# Substitutions in a minibinder against a GntR family protein

The target is a regulatory GntR family protein from Pedobacter, or possibly one domain of it.

Target sequence: MNNLDNEIESKREPELPIYRKLALSLATDIKAGMYKIGALIPSIGESSKLHGLSIPTIAAAYDLLKKHGIIGLNVSNRYAVKSKNLERFLAEELKMTRQARSQSK

Starting binder sequence: MDNRVRNFVYDIIGEGYAEIGDEELSREEFEEMTRRMKRRLIRKARESGRFTDQQIEEMVALLDEVMAEQ

The predicted pose of the binder on its target:
Amino acid sequence: MNNLDNEIESKREPELPIYRKLALSLATDIKAGMYKIGALIPSIGESSKLHGLSIPTIAAAYDLLKKHGIIGLNVSNRYAVKSKNLERFLAEELKMTRQARSQSK
Amino acid sequence: MDNRVRNFVYDIIGEGYAEIGDEELSREEFEEMTRRMKRRLIRKARESGRFTDQQIEEMVALLDEVMAEQ
């Protein structure tokens, strides 16, 4: 089960918005080798059903990964892995996590 | 609906949601955000030169549908 699904039900103060947690989870899976370069990932509609998250939430997660060059649309207009160089993305998400915790009002 | 048209709309929605983060919006603020998203959608779709007017109309309708469900 995806950790983000569990945290949607939690009363705890979230450290990151749900879409960022999803992006981080997918990026971690890519880094761990779950997806090769060029491999398809689920469509935004498919991911919405899979995770029980709204279309805008999935779309925001995919936008974040796309902006970092991690995923992108291929010639068939499906999202695919473009890069496994995730160092900058992971460092930025850690920084955002610290900022979110310190500004929780 | 063509996947290209759907994906273009979802990309605009994702960019807009990412901009607000976890800010709470009043109904008026949400409606203004939706109007800004529509303007950006139309502008970018026209600038790309890849979509017909009918496809842009379909995009606006899909955006309205998705945002109404929020």
């Amino acid at each position: 089960m995806n950790n983000l699904d569990n945290e949607i039900e939690s009363k705890r103060e979230p450290e990151l918005p749900i879409y960022r947690k999803l992006a981080l989870s997918l990026a971690t899976d890519i880094k761990a080798g779950m997806y090769k370069i060029g491999a398809l990932i689920p469509s935004i509609g498919e991911s919405s059903k899979l995770h029980g998250l709204s279309i805008p939430t999935i779309a925001a997660a995919y936008d974040l990964l796309k902006k970092h060059g991690i995923i992108g649309l291929n010639v068939s207009n499906r999202y695919a892995v473009k890069s496994k160089n995730l160092e900058r993305f992971l460092a930025e998400e850690l920084k955002m996590t610290r900022q979110a915790r310190s500004q929780s009002k | 609906m063509d996947n290209r048209v759907r994906n273009f709309v979802y990309d605009i929605i994702g960019e807009g949601y990412a901009e607000i983060g976890d800010e709470e919006l009043s109904r008026e603020e949400f409606e203004e955000m939706t109007r800004r998203m529509k303007r950006r959608l139309i502008r970018k779709a026209r600038e790309s030169g890849r979509f017909t007017d009918q496809q842009i109309e379909e995009m606006v309708a899909l955006l309205d549908e998705v945002m109404a469900e929020q």

Every structure and outcome described here is inferred by computation, and none has been measured.

## Step 1: G14R

Q: Each step alters the parent, meaning the best design so far, which is initially the starting binder. What does G14R in its first helix do?

A: G14R ranks worse and is dropped. The binder's Gly14 lightly brushes the target's Pro56, Ala59, Ala60 and Asp63, whereas the arginine variant cannot be placed on the target with confidence. Arginine could in principle pair with Asp63, but the helix probably lies too close to the target here to leave room for a side chain.

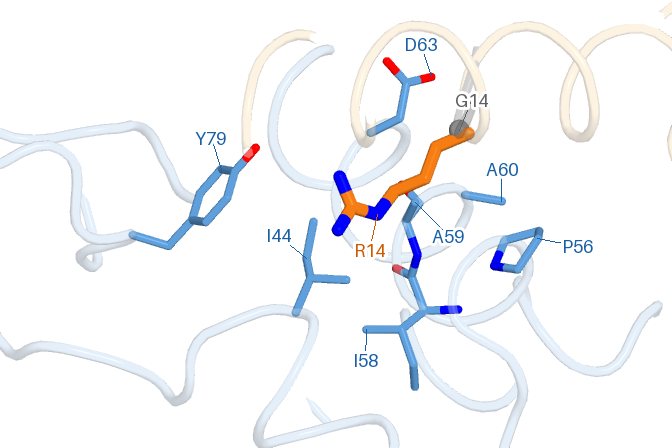
G14R laid onto the parent's pose, with the old residue in gray, the new side chain in orange, and target residues including Pro56, Ala59, Ala60 and Asp63 in blue. Each close-up shows one of several predicted models, with close polar atoms joined by dashes; the discussion ignores those that don't recur across predictions.

## Step 2: G16E

Q: How does G16E, two positions further along helix 1, compare with the parent?

A: The substitution is expected to help, and this design becomes the parent. Neither glycine nor glutamate keeps a steady hold on the target, so contacts do not explain the gain. Glutamate favors helices more than glycine does and may stabilize the binder's own fold.

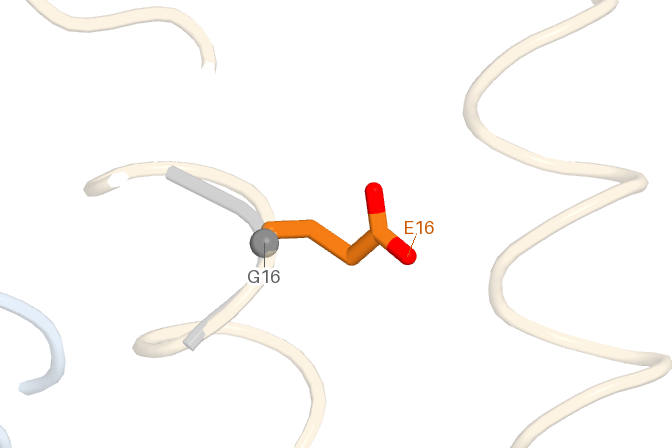
G16E, with no target residue near enough to be drawn.

## Step 3: E15M and G21K

Q: What follows when E15M in helix 1 is combined with G21K in the loop after it?

A: The pair is computed to be unfavorable, so the parent stays. Methionine removes a negative charge from beside the target's Asp63 and only grazes that residue, while Lys21 gives up glycine's faint contact with the target's Tyr19.

Elsewhere, the binder's Tyr17 gains packing against the target's Ala60 and the binder's Gln70 hydrogen-bonds to the target's Ser54, but the binder's Arg4 loses contact with the target's Asn77. The cost cannot be assigned to either substitution alone.

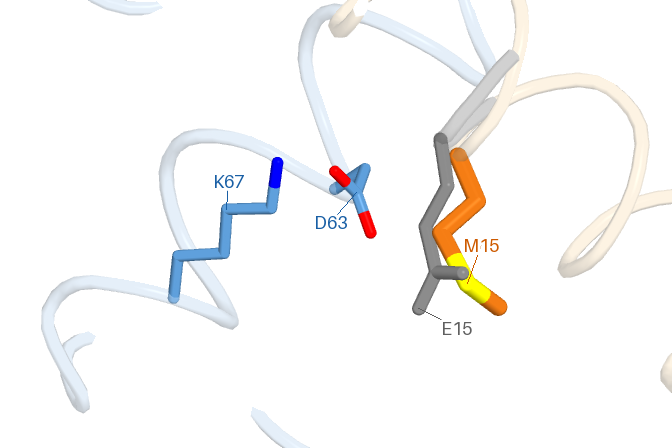
E15M beside the target's Asp63 and Lys67.

## Step 4: G14W

Q: How does the design fare with G14W, which puts an aromatic side chain on helix 1?

A: It ranks far worse and is discarded. In the parent, Gly14 just reaches the target's Ala59, Ala60 and Asp63. With tryptophan, no reliable bound arrangement emerges, plausibly because the ring cannot fit without pushing the two helices apart.

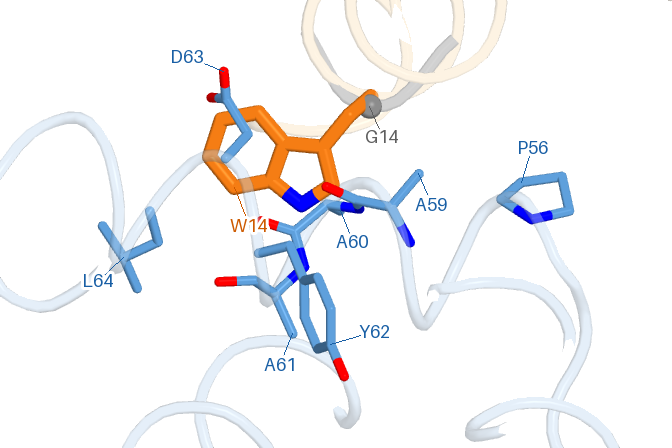
G14W laid onto the parent's pose, among target residues including Pro56, Ala59, Ala60 and Asp63.

## Step 5: I13R and Y17W

Q: What is the effect of I13R and Y17W, one turn apart on helix 1?

A: Together they are expected to hurt greatly, and neither is kept. The parent's Ile13 and Tyr17 both rest against the target's Pro56, and the variant's position on the target is uncertain. Proline offers a nonpolar ring, which may suit neither a charged arginine nor the extra bulk of tryptophan, though this step does not separate the two.

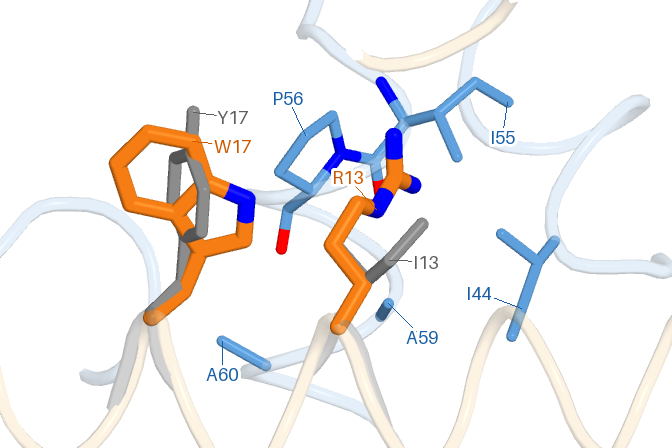
I13R and Y17W laid onto the parent's pose, with the target's Ile44, Ile55, Pro56, Ala59 and Ala60.

## Step 6: G14S

Q: Where does G14S, which adds a small polar side chain to helix 1, rank?

A: G14S is far inferior by the score, and glycine stays. Its light contact with the target's Ala59, Ala60 and Asp63 gives way to a complex that cannot be modelled confidently. Since even serine is costly, the position seems to need the absence of a side chain. The penalty does not simply track size, as arginine costs less.

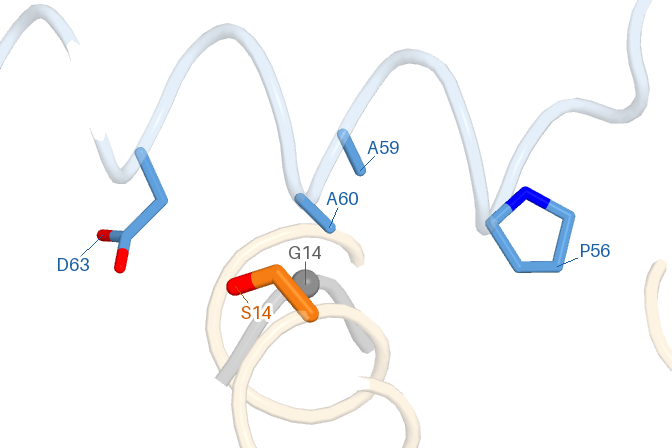
G14S with the target's Pro56, Ala59, Ala60 and Asp63.

## Step 7: A18Q and D22M

Q: What comes of making A18Q in helix 1 along with D22M in the following loop?

A: The combination ranks worse and is set aside. Gln18 keeps alanine's packing against the target's Tyr19, reaches Leu64, and hydrogen-bonds to Asp63 and the backbone of Ala60. Met22, however, loses aspartate's contact with the target's Pro17.

As in step 3, the binder's Tyr17 and Gln70 pick up the target's Ala60 and Ser54 respectively, while the binder's Arg4 lets go of the target's Asn77. The losses may outweigh the gains, and new hydrogen bonds evidently do not guarantee a better rank.

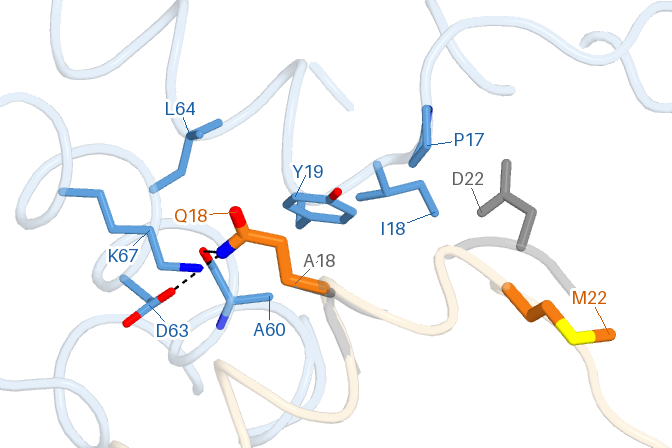
A18Q and D22M with target residues including Pro17, Tyr19, Ala60, Asp63 and Leu64.

## Step 8: N3H

Q: What does N3H, near the start of helix 1, do to the design?

A: It is computed to be unfavorable, so Asn3 remains. Asparagine skims the target's Ser76, Asn77 and Arg78, while histidine skims only Asn77. The ring may fit this polar patch less well than a small amide, although such faint contacts are thin evidence.

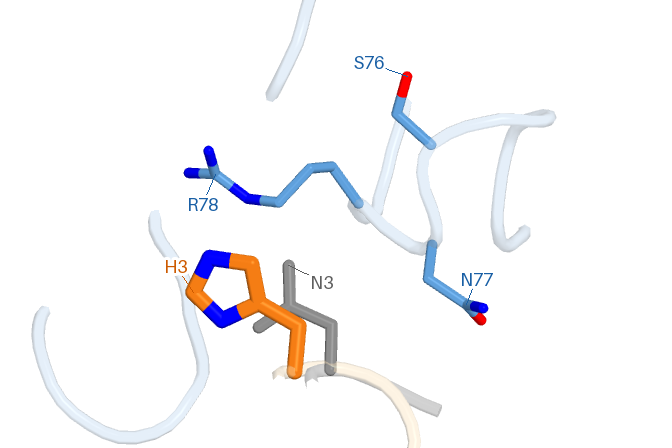
N3H near the target's Ser76, Asn77 and Arg78.

## Step 9: T34I and V66I

Q: How do T34I in helix 2 and V66I in helix 3 perform together?

A: The variant is inferior by the score and is not carried forward. Position 34 has no lasting target contact in either form, and Ile66 sits against the target's Ile55 and Pro56 just as valine does. The contacts leave the result unexplained, and either substitution could be responsible.

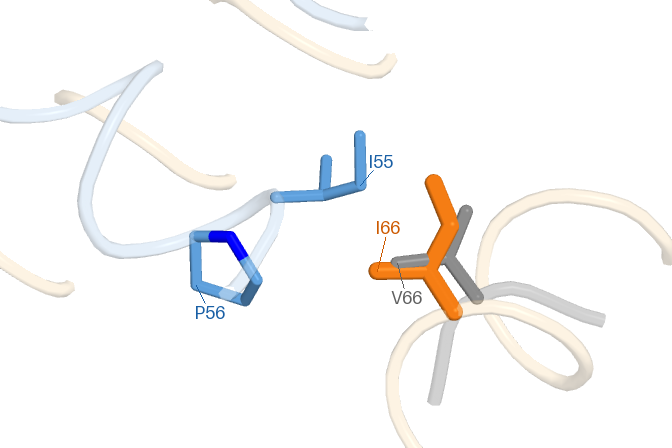
V66I with the target's Ile55 and Pro56.

## Step 10: I13A and Q70T

Q: What happens with I13A in helix 1 plus Q70T at the binder's C-terminus?

A: The design ranks far worse, leaving the parent in place. Ile13 and Gln70 both lie against the target's Pro56, and with both shortened the prediction finds no dependable binding mode. Uncovering that proline is a likely cause, but each substitution's share is unknown.

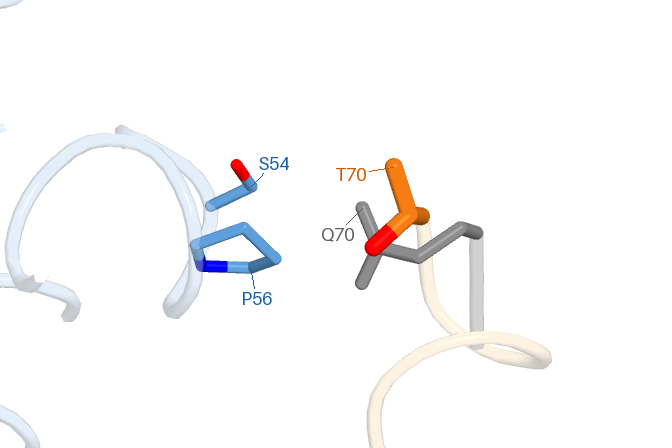
Q70T near the target's Ser54 and Pro56.

## Step 11: V66K

Q: How does V66K in helix 3 affect the ranking?

A: V66K is computed to be strongly unfavorable and is rejected. Valine nestles against the target's Ile55 and Pro56, whereas the lysine variant has no trustworthy placement. Burying a charge against nonpolar side chains is generally costly, which probably applies here.

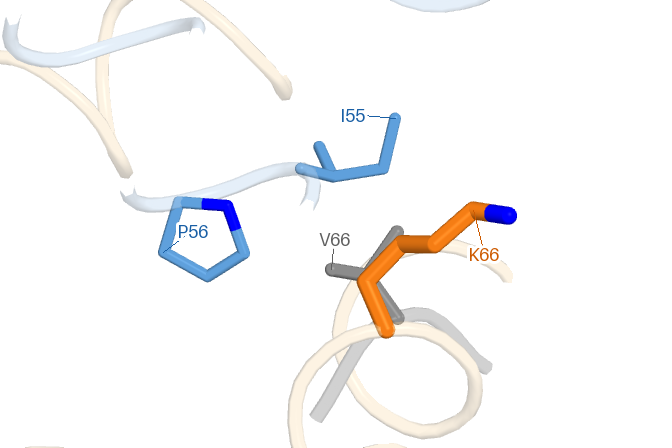
V66K with the target's Ile55 and Pro56.

## Step 12: G14V and E15H

Q: What is the outcome of the adjacent substitutions G14V and E15H in helix 1?

A: They are expected to hurt badly, and both are dropped. In the parent, Gly14 grazes the target's Ala59, Ala60 and Asp63, with Glu15 also close to Asp63. The variant cannot be positioned with any certainty. Given steps 1, 4 and 6, valine is the likelier cause, so little can be concluded about histidine.

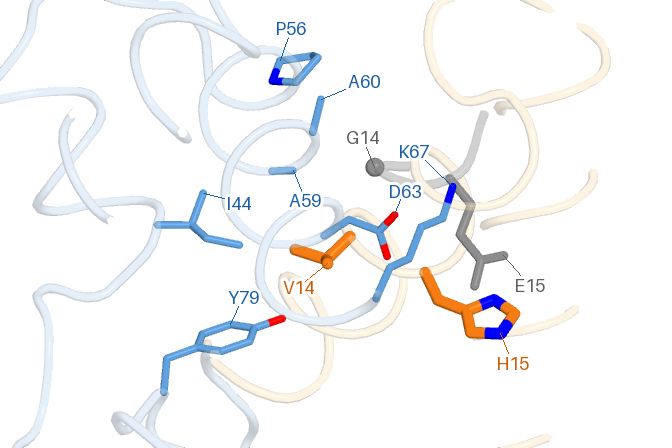
G14V and E15H with target residues including Pro56, Ala59, Ala60, Asp63 and Lys67.

## Step 13: Q70F

Q: How does Q70F, at the binder's last residue, compare with the parent?

A: Q70F ranks worse, so glutamine is retained. Phenylalanine keeps the contact with the target's Pro56 and adds Ser54, and the binder's Tyr17 now meets the target's Thr57. The extra packing does not account for the drop, although a large nonpolar ring at the chain end might remain partly exposed to water.

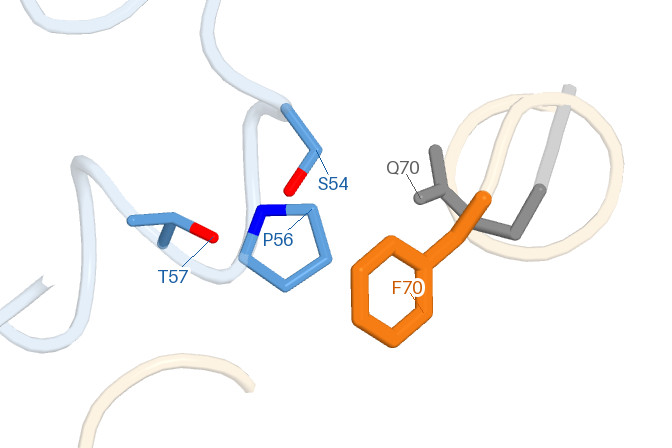
Q70F with the target's Ser54, Pro56 and Thr57.

## Step 14: E15N

Q: What does E15N in helix 1 do?

A: E15N is far superior by the score, giving a new parent that also carries G16E. The binder's Glu15 holds a negative charge near the target's Asp63, whereas the shorter, neutral asparagine lightly touches Asp63 and Lys67. The binder's Asp22 also gains packing against the target's Ile18 and a hydrogen bond to its backbone.

Relief of charge repulsion is a reasonable explanation. Methionine and histidine remove the same charge in steps 3 and 12, but each comes with a second substitution that could mask a benefit, and each is bulkier.

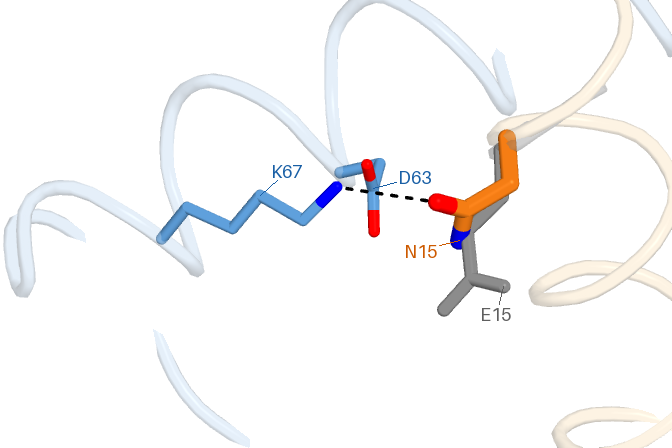
E15N beside the target's Asp63 and Lys67.

## Step 15: M59A

Q: What is the result of M59A in helix 3?

A: It ranks about the same, and the parent keeps Met59. Neither side chain makes steady contact with the target, so this position appears to matter little to the modelled interface.

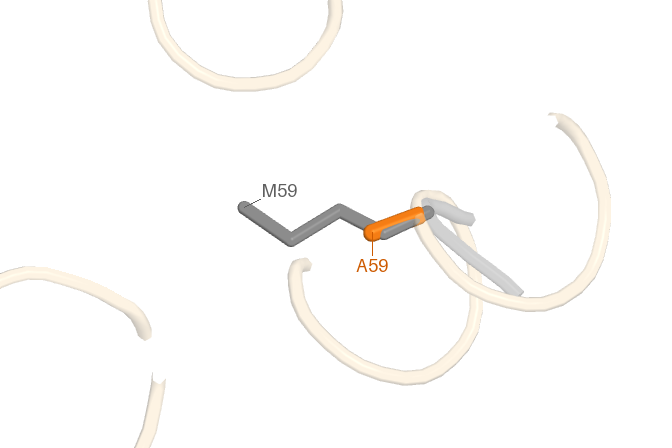
M59A, with no target residue close enough to be drawn.

## Step 16: Y10F

Q: How does the design respond to Y10F, which removes a hydroxyl group from helix 1?

A: Y10F is expected to hurt severely and is not kept. Tyr10 presses against the target's Ile44 and Ile55, and with phenylalanine no convincing complex is predicted. Those nonpolar contacts do not explain why the hydroxyl matters. It might help orient the ring or suit a partly exposed edge of the site.

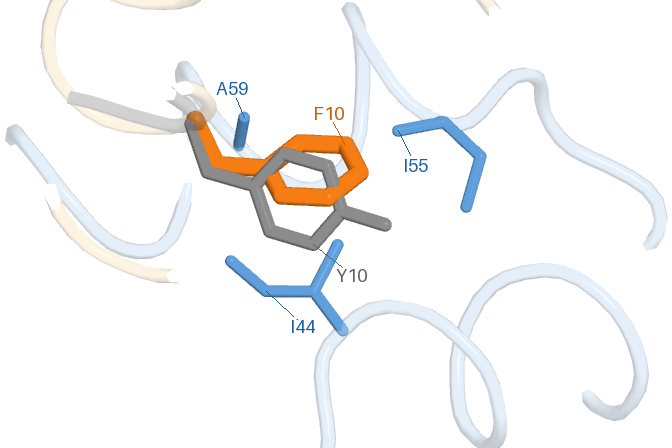
Y10F laid onto the parent's pose, with the target's Ile44, Ile55 and Ala59.

## Step 17: N15P and E47A

Q: Where does a design with N15P in helix 1 and E47A in helix 2 rank?

A: It ranks better, and both substitutions pass into the parent. Where Asn15 only brushes the target's Asp63 and Lys67, Pro15 packs against Asp63 and keeps the position neutral. Residue 47 has no stable target contact before or after.

Proline often disrupts helices, but its compact ring may fit well enough here to offset that cost. An indirect effect of E47A is also possible, and neither substitution can take the credit alone.

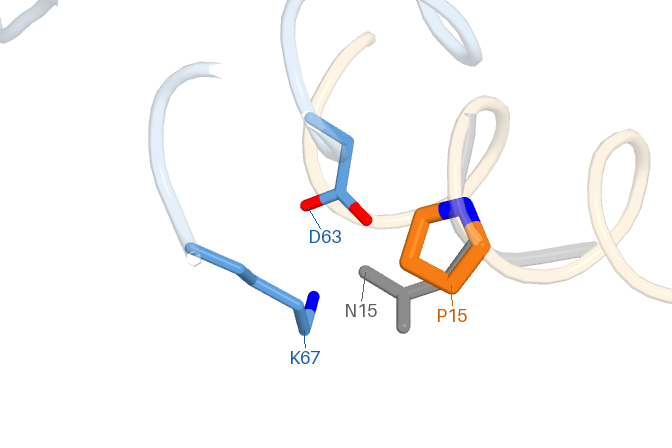
N15P beside the target's Asp63 and Lys67.

## Step 18: D22N

Q: What does D22N, an acid-to-amide change in the loop after helix 1, do?

A: D22N is computed to be unfavorable, so aspartate stays. Asp22 lies against the target's Pro17 and Ile18 and hydrogen-bonds to the Ile18 backbone, while asparagine keeps only Pro17. A carboxylate is generally a better acceptor for a backbone NH, which may explain the difference. New contacts from the binder's Tyr17 and Gln70 to the target's Thr57 and Ser54 apparently do not compensate.

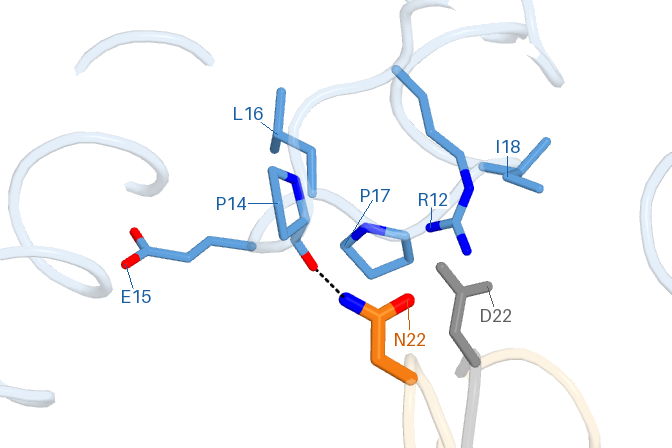
D22N with target residues including Leu16, Pro17 and Ile18.

## The best design and what the target wants

The best design comes from step 17 and differs from the start by G16E, E15P (by way of asparagine) and E47A. It ranks far better than the starting binder, and its interface is predicted with confidence.

Final binder sequence: MDNRVRNFVYDIIGPEYAEIGDEELSREEFEEMTRRMKRRLIRKARASGRFTDQQIEEMVALLDEVMAEQ

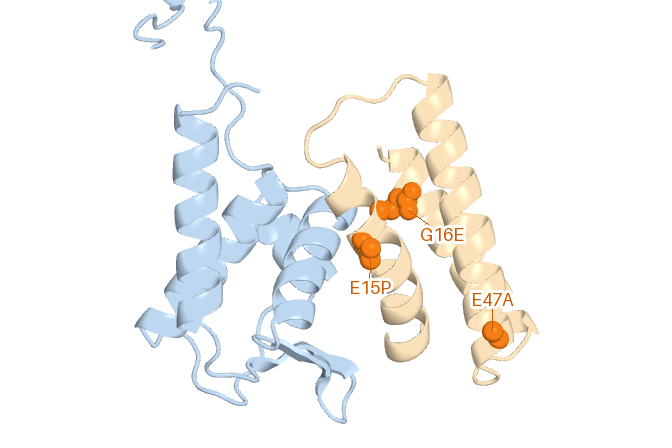
The whole final complex, with the target in pale blue, the binder in pale orange and the side chains that differ from the start as orange spheres.

The predictions favor a binder that covers the target's nonpolar Ile44, Ile55 and Pro56. The binder's Tyr10 meets both isoleucines and needs its hydroxyl, Val66 lies on Ile55 and Pro56, and Ile13, Tyr17 and Gln70 gather around Pro56. Lysine at 66 and phenylalanine at 70 are disfavored. The evidence for keeping Ile13 and Tyr17 comes only from paired substitutions.

Facing the target's Ala59, Ala60 and Asp63, the predictions favor glycine at binder position 14 and a compact, neutral residue at 15, such as asparagine or proline. They also favor aspartate at 22, which reaches the backbone of the target's Ile18, and glutamate over glycine at 16, away from direct contact.

The binder's Ala18 rests on the target's Tyr19 and is changed only in a pair. Its Arg4 and Asn7 engage the target's Asn77, with Asn7 also on Leu73, and its Asp11 forms a salt bridge with the target's Lys66. These three are never varied, so their preferences remain untested.

Above all, the predictions favor avoiding a side chain at binder position 14, an acid at 15, a charge against the nonpolar patch and the loss of the Tyr10 hydroxyl.